Client: The target is the bacterial glycine cleavage system H protein, and the site mixes acidic side chains with hydrophobic ones. How does a nanobody cover the greasy parts without stranding charges that would rather stay in water?
The target sequence: MNFPADLKYTKDHEWIRVEGDVAYVGITDYAQGELGEIVYVDITTEGETVAKEEVFGTIEAVKTVSDLFMPVSGEVLEVNAELEDAPELVNEDAYGKGWLIKISLTDASELEELLSAEDYQKLIAK
The starting nanobody: QVQLQESGGGLVQPGGSLRLSCAASGLPVSRYTASWYRQAPGKERELVATTRAAGGSTQYADSVKGRFTISRDNAKNTVSLQMNSLKPEDTAVYYCNLDRRSLLSAENYWGQGTQVTVSS

Co-folded model of the target and the binder:
Amino acid sequence: MNFPADLKYTKDHEWIRVEGDVAYVGITDYAQGELGEIVYVDITTEGETVAKEEVFGTIEAVKTVSDLFMPVSGEVLEVNAELEDAPELVNEDAYGKGWLIKISLTDASELEELLSAEDYQKLIAK
Amino acid sequence: QVQLQESGGGLVQPGGSLRLSCAASGLPVSRYTASWYRQAPGKERELVATTRAAGGSTQYADSVKGRFTISRDNAKNTVSLQMNSLKPEDTAVYYCNLDRRSLLSAENYWGQGTQVTVSS
Repeated sequence: MNFPADLKYTKDHEWIRVEGDVAYVGITDYAQGELGEIVYVDITTEGETVAKEEVFGTIEAVKTVSDLFMPVSGEVLEVNAELEDAPELVNEDAYGKGWLIKISLTDASELEELLSAEDYQKLIAK
Repeated sequence: QVQLQESGGGLVQPGGSLRLSCAASGLPVSRYTASWYRQAPGKERELVATTRAAGGSTQYADSVKGRFTISRDNAKNTVSLQMNSLKPEDTAVYYCNLDRRSLLSAENYWGQGTQVTVSS
């Protein structure tokens, strides 16, 4: 399934997978396909607390550079270091090896505002 | 509806100061990259100052560094440009710009502009 049911999604095409008190964040398989080849990921917010819907980094495809927005408020615990040498992991395995950041949640209630896999599918079908 | 309204322009003597304000409705300024541009008669619109949504990063045109300061006030939902030590060459229409470049979409909003005239 291109829309894993255990994830939550944003209208800006980020996903979040919650694992206890921490979570992983990336961009959806739909978004990577529409963007094309990812050539660079620039995330310098490691160690910082970033609020929901604020920018945590940027991602560069061949034709465009886009800001990446926090799905929920949290502290950026870890940036995926493999993307420095292999940004194409975002294209190849968007929900797995292509993860962008690991965060600790500062307000878990914000998860209730995010889209289910079903609602995200409806959003992009429009 | 998203609307940006600039204010604070006017006539001022060389060496004087003005504070421009950009009031936004329909969006929270905290989530946008905010910029001020200016356009003098017969010239192309140029970037004056910009501040990114996160990280507090700011950048200024060389011609205004040390004299102008961009800031935002999230509680009032405004972006401001403090202009000190004004010179005749600062005379222009000043425009507020809010930009958000998310995945697969871009939002870009302009205000109507406010005139700044630096003259004796």

Consultant: We can follow that through mutations of the binder, comparing each trial with the best design so far, the reference. Every structure and change in binding here is predicted, and none is measured. Numbering runs sequentially along each chain, not by an antibody scheme.

Client: Are alanine 54 to tryptophan, arginine 100 to lysine and leucine 104 to asparagine together likely to harm binding?

Consultant: Yes, they are predicted to be very harmful. In the reference, Ala54 in CDR2 rests on target Val55. In CDR3, Arg100 forms a salt bridge with target Asp12 and lies against Phe69, while binder Leu104 nestles among target His13, Tyr30, Ala31, Glu34 and Leu35. The variant cannot be placed reliably. Polar asparagine may suit that largely helical patch poorly, but any of these mutations could contribute.

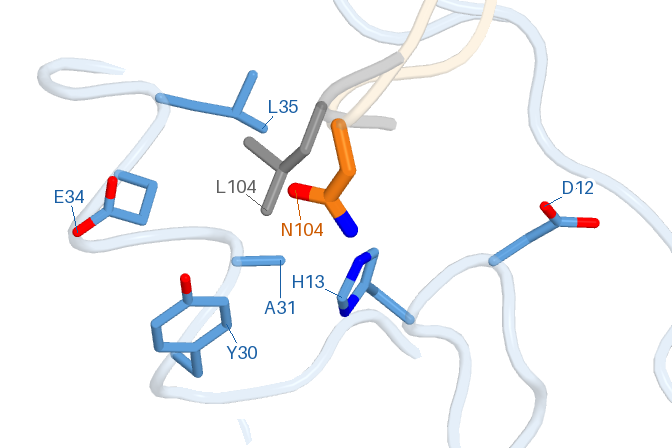
Leucine 104 to asparagine, overlaid on the earlier pose, with the old side chain gray, the new one orange, and target residues including His13, Tyr30 and Leu35 blue. Here and below, any dashes link polar atoms that lie close in one sampled model; only those that persist from model to model count as bonds in the text.

Client: Could asparagine 108 to aspartate cost the binder some grip?

Consultant: No, the predicted grip stays about as before. Neither side chain at this CDR3 position keeps in contact with the target, which probably explains why the added charge matters little. The reference stands.

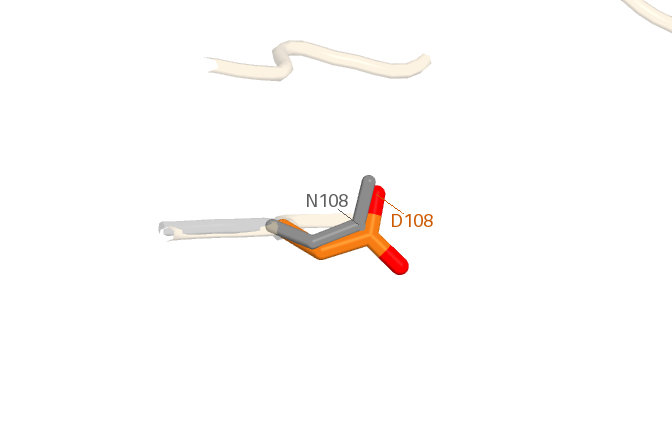
Asparagine 108 to aspartate, with no target residue near enough to draw.

Client: With proline 28 to threonine, alanine 54 to leucine and arginine 101 to glutamine, does it bind less or more avidly?

Consultant: About equally avidly, by prediction, so none is kept. Position 28 in CDR1 has no lasting contact either way. Leu54 reaches beyond target Val55 to Phe56 and Gly57, and binder Ser30 gains a hydrogen bond to target Glu54, without net benefit. Position 101 bonds to target Asp67 backbone to backbone, which glutamine does too.

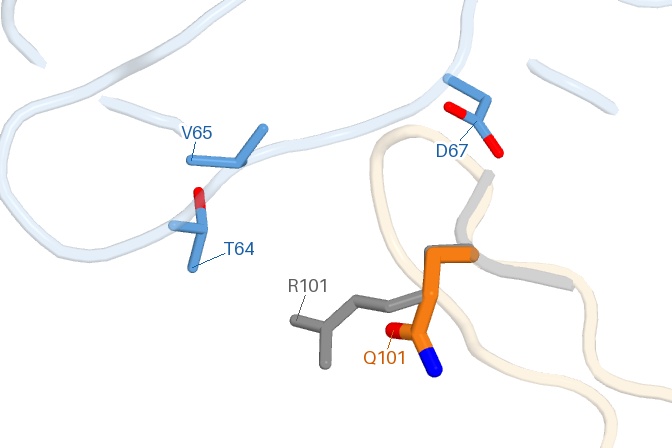
Arginine 101 to glutamine beside target Thr64, Val65 and Asp67.

Client: Evaluate leucine 104 to tryptophan: better binder, worse or equivalent?

Consultant: A far worse binder is predicted. Leucine fits against target His13 and the helix, whereas tryptophan yields no trustworthy pose. Since this mutation stands alone, I infer that hydrophobicity is not enough there and the large ring does not fit.

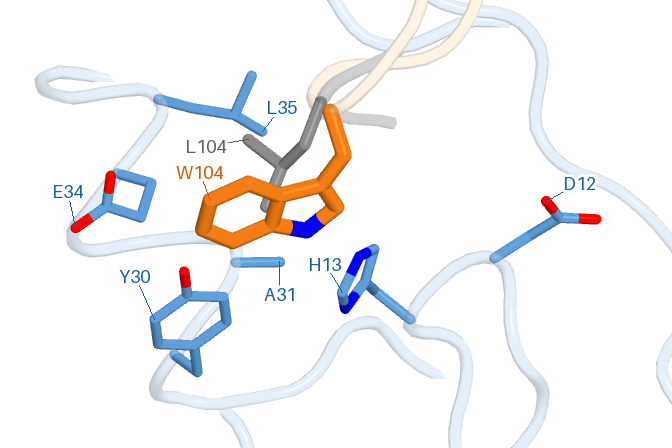
Leucine 104 to tryptophan, overlaid on the earlier pose, among target His13, Tyr30, Glu34 and Leu35.

Client: Should I expect a boost from arginine 31 to serine, leucine 103 to isoleucine and leucine 104 to arginine?

Consultant: No, expect a steep decline. In the reference, Arg31 in CDR1 pairs with target Glu53, and Leu103 in CDR3 sits against target His13, Ile27 and Leu68. No dependable complex emerges for the variant. Serine gives up a charge, isoleucine shifts a branch, and arginine brings charge to leucine's niche; each could hurt.

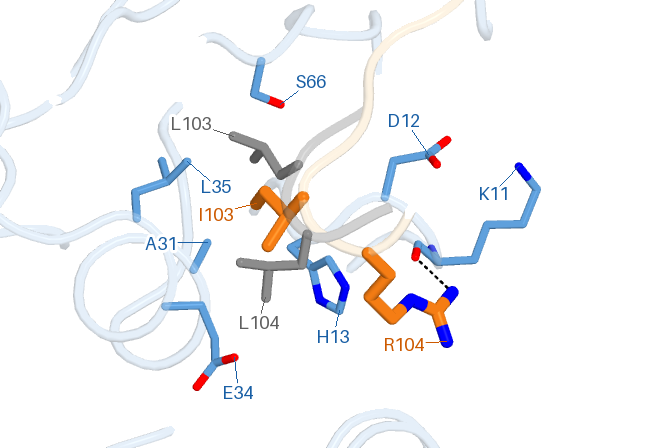
Leucine 103 to isoleucine and leucine 104 to arginine near target His13, Glu34 and Leu35.

Client: Does arginine 52 to lysine improve affinity?

Consultant: No, computed affinity is about steady, and arginine stays. Arg52 in CDR2 forms a salt bridge with target Asp67, while lysine holds no stable contact. That bridge apparently contributes little.

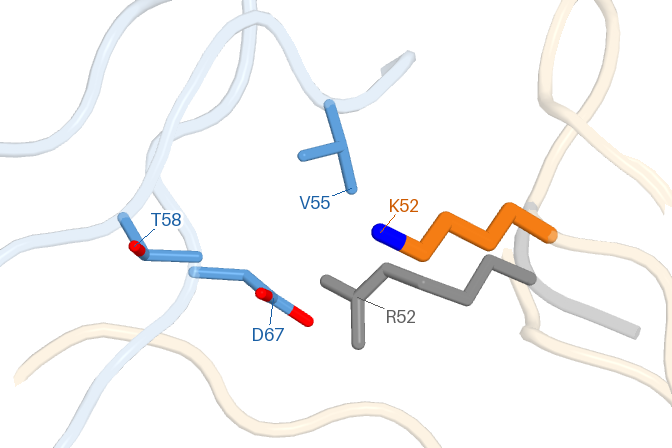
Arginine 52 to lysine near target Val55, Thr58 and Asp67.

Client: Are aspartate 99 to leucine, arginine 101 to glutamine and serine 102 to alanine likely to be harmful?

Consultant: No, they are predicted to be beneficial, and all three CDR3 mutations enter the reference. Position 99 has no persistent contact before or after, and Gln101 retains the backbone bond to target Asp67. Ala102 stays against target Asp12, leaves Phe69 and gains a backbone hydrogen bond to Ser66. Elsewhere, binder Ser30 bonds to target Glu54 and binder Ala53 meets target Val55. The loop may sit better, but no single mutation can be credited.

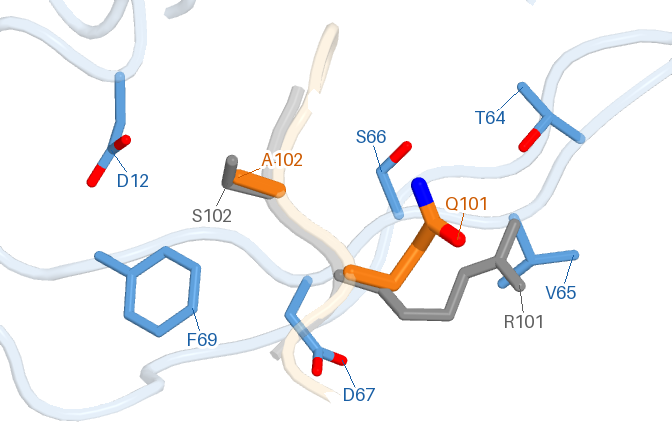
Serine 102 to alanine and arginine 101 to glutamine with target Asp12, Ser66, Asp67 and Phe69.

Client: Could alanine 54 to glycine, glutamine 101 to serine and alanine 102 to serine cost some grip?

Consultant: Yes, the modelled grip loosens. Gly54 only grazes target Val55, although the backbone bonds to target Ser66 and Asp67 survive and Ser102 regains target Phe69. Losing the methyl group at 54 is one possible cause.

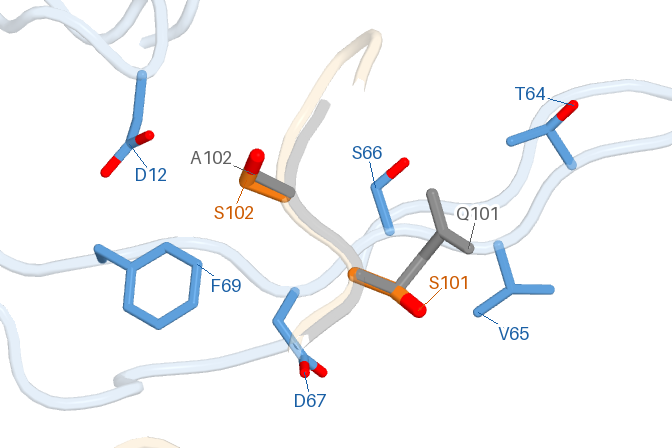
Alanine 102 to serine and glutamine 101 to serine with target Asp12, Ser66, Asp67 and Phe69.

Client: With alanine 54 to leucine alone, does it bind less or more avidly?

Consultant: More avidly, by prediction, so Leu54 joins the reference. It covers target Gly57 as well as Val55, while binder Ala53 loses its contact. The longer side chain plausibly buries more surface. Its earlier appearance brought no net gain, so the accompanying residues seem to matter.

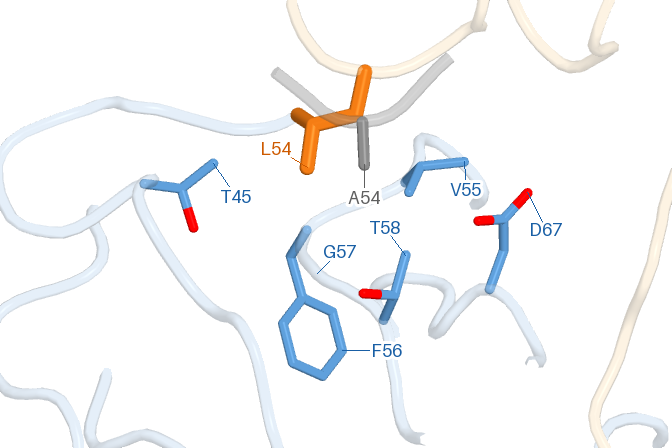
Alanine 54 to leucine beside target Val55, Phe56 and Gly57.

Client: Evaluate serine 30 to lysine, leucine 103 to phenylalanine and leucine 104 to valine: better, worse or equivalent?

Consultant: A far worse binder, as modelled. Lys30 replaces the hydrogen bond to target Glu54 with a salt bridge, while binder Arg31 loses its own bridge there. Phe103 leaves target Leu68 and spreads to residues including Ala31, Leu35 and Ile59. Val104 retains only target Glu34, and binder Ala102 loses its bond to target Ser66. The new contacts apparently cannot replace the fit of the paired leucines.

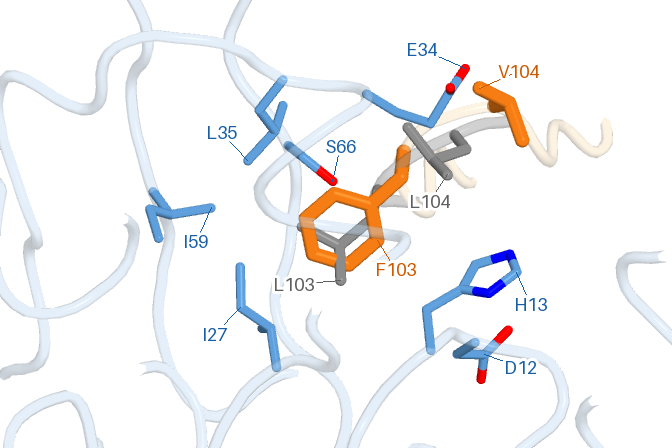
Leucine 103 to phenylalanine and leucine 104 to valine among target His13, Ile27, Glu34 and Leu35.

Client: Should I expect a boost from arginine 31 to lysine, arginine 100 to histidine and leucine 103 to lysine?

Consultant: No, expect a large decline. The reference arginines pair with target Glu53, Glu54 and Asp12, but the variant has no credible pose to compare. Histidine is mostly uncharged, and lysine would be costly to bury beside target Ile27 and Leu68; either may contribute.

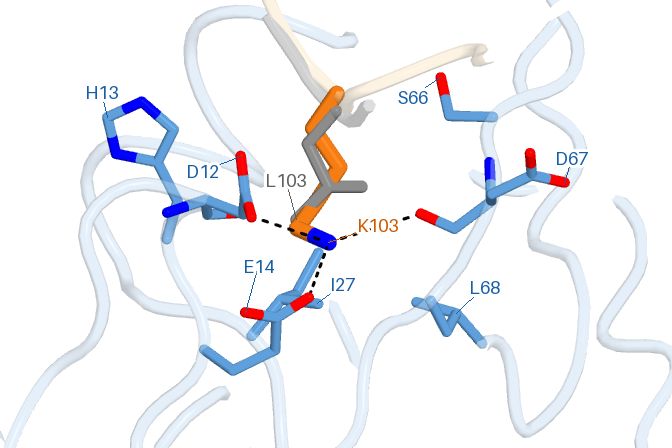
Leucine 103 to lysine near target His13, Ile27 and Leu68.

Client: Do arginine 31 to tyrosine, alanine 102 to glutamine and leucine 104 to isoleucine improve affinity?

Consultant: No, predicted affinity drops sharply. Tyr31 touches target Glu53 and Glu54 but cannot form salt bridges. Ile104 loses target Leu35, and Leu103 slips off target Leu68. These losses seem to outweigh a hydrogen bond from Gln102 to target Asp12 and a new bridge from Arg100 to target Glu53.

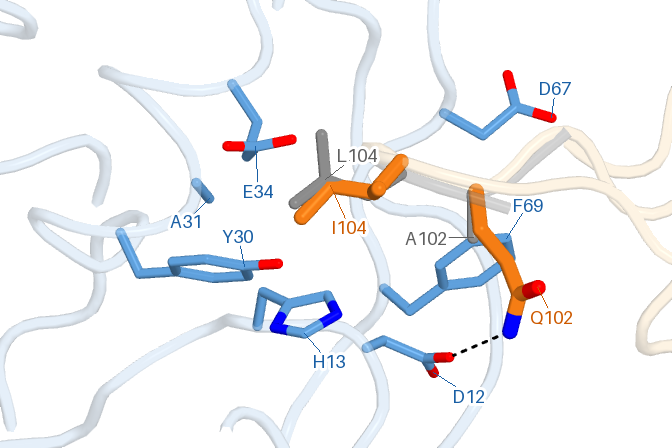
Leucine 104 to isoleucine and alanine 102 to glutamine with target Asp12, His13, Tyr30 and Glu34.

Client: Are threonine 33 to histidine, arginine 52 to aspartate and arginine 100 to phenylalanine likely to be harmful?

Consultant: Yes, harm is predicted. His33 in CDR1 hydrogen-bonds to target Asp67, which threonine hardly reaches, but Asp52 loses the bridge to it. Phe100 keeps target Phe69 and gives up Asp12, which binder Arg31 takes up while releasing its bridge to target Glu54. Shedding positive charge probably suits this acidic surface poorly.

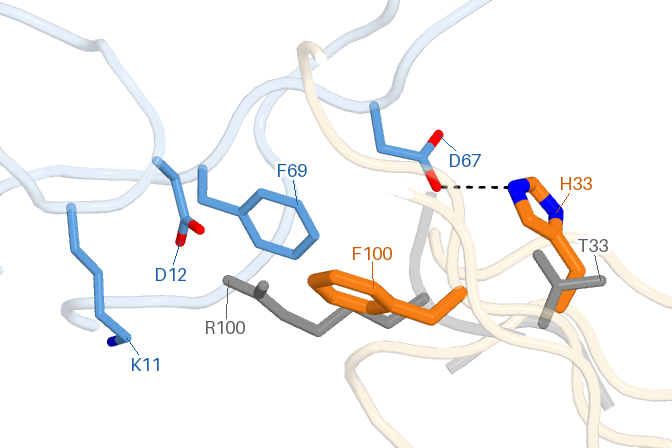
Arginine 100 to phenylalanine and threonine 33 to histidine with target Asp12, Asp67 and Phe69.

Client: On the present reference, could asparagine 108 to aspartate cost some grip?

Consultant: No, the computed grip is again much the same. Neither residue settles against the target, and asparagine stays.

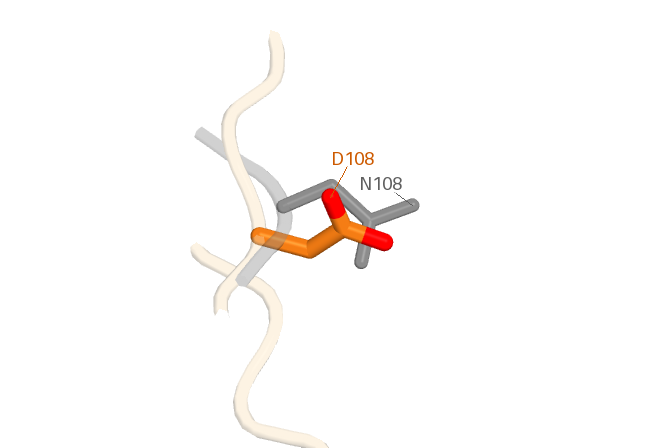
Asparagine 108 to aspartate, with no target residue within drawing range.

Client: With arginine 31 to lysine, threonine 33 to isoleucine and arginine 100 to isoleucine, does it bind less or more avidly?

Consultant: Far less avidly, by prediction. Lys31 bridges to target Glu53 but not Glu54, and Ile33, like threonine, just brushes target Asp67. Ile100 keeps target Phe69 without the bridge to Asp12, which binder Ala102 also leaves. Weaker charge pairing is a plausible explanation.

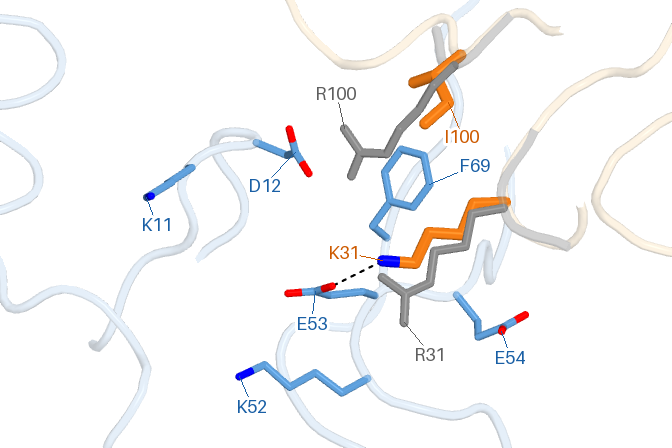
Arginine 31 to lysine and arginine 100 to isoleucine with target Asp12, Glu53, Glu54 and Phe69.

Client: Evaluate valine 29 to isoleucine, threonine 33 to asparagine and alanine 34 to glycine: better, worse or equivalent?

Consultant: A better binder is predicted, and these CDR1 mutations all enter the reference. Positions 29 and 34 have no sustained target contact before or after, and position 33 still only skims target Asp67. The contacts do not explain the gain.

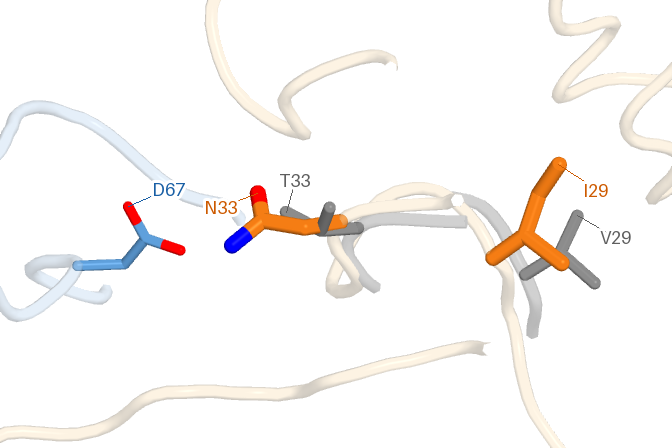
Threonine 33 to asparagine and valine 29 to isoleucine with target Asp67.

Client: Should I expect a boost from arginine 31 to tyrosine, arginine 52 to glutamate and leucine 54 to phenylalanine?

Consultant: No, expect a severe decline. The arginines' bridges to target Glu53, Glu54 and Asp67 vanish, as does the hydrogen bond from binder Ser30. Phe54 does not hold leucine's place on target Val55 and Gly57. Glu52 may also be repelled by the acidic surface.

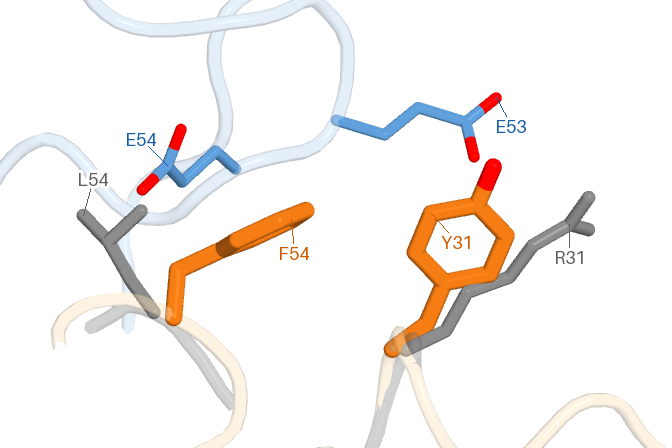
Leucine 54 to phenylalanine and arginine 31 to tyrosine, with the old binder overlaid on the new pose, near target Glu53 and Glu54.

Client: Do serine 30 to alanine, leucine 54 to histidine and arginine 100 to asparagine improve affinity?

Consultant: No, modelled affinity falls a long way. Ala30 lacks the hydroxyl to bond with target Glu54, Asn100 loses target Asp12 and scarcely meets Phe69, and binder Ala102 lets go of target Asp12 and Ser66. His54 gains hydrogen bonds to target Glu48 and the Val55 backbone, and binder Arg31 shifts a bridge from target Glu54 to Asp12, apparently without making up the loss.

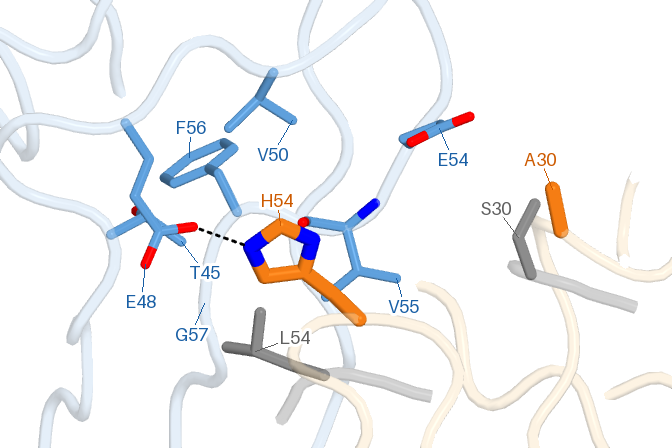
Leucine 54 to histidine and serine 30 to alanine with target Thr45, Glu48, Glu54 and Val55.

Client: Which design comes out best overall?

Consultant: The current reference, predicted to bind far better than the start. It carries valine 29 to isoleucine, threonine 33 to asparagine, alanine 34 to glycine, alanine 54 to leucine, aspartate 99 to leucine, arginine 101 to glutamine and serine 102 to alanine.
Its sequence: QVQLQESGGGLVQPGGSLRLSCAASGLPISRYNGSWYRQAPGKERELVATTRALGGSTQYADSVKGRFTISRDNAKNTVSLQMNSLKPEDTAVYYCNLLRQALLSAENYWGQGTQVTVSS

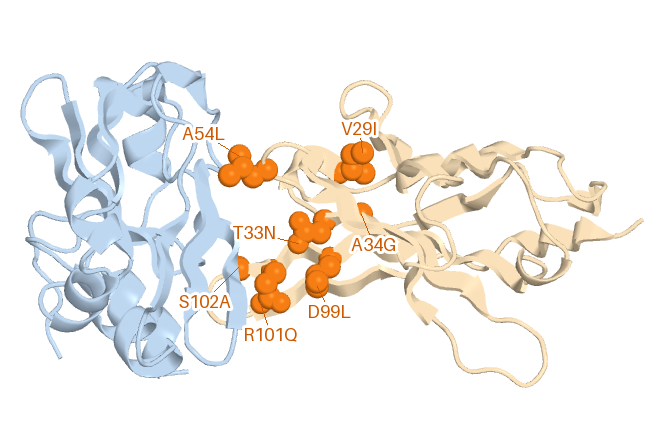
The final complex, with the target pale blue, the binder pale orange and side chains that differ from the start as orange spheres.

Client: What does this target want from a binder?

Consultant: The predictions favor leucine at 103, against target His13, Ile27 and Leu68, and at 104, against the helix. Beside them, Gln101, a small Ala102 and Leu103 use their backbones to bond with target Asp67 and Ser66. Leucine at 54 covers target Val55 and Gly57. For the acids, they favor arginine at 31 facing target Glu53 and Glu54, supported by serine at 30, and arginine at 100 facing target Asp12 and Phe69. The bridge from binder Arg52 appears dispensable when lysine takes its place.

They disfavor tryptophan at 104 most directly. With less certainty, because those mutations come in groups, they argue against polar, charged or differently shaped replacements for the paired leucines, acidic residues at 52, and giving up the arginines at 31 and 100.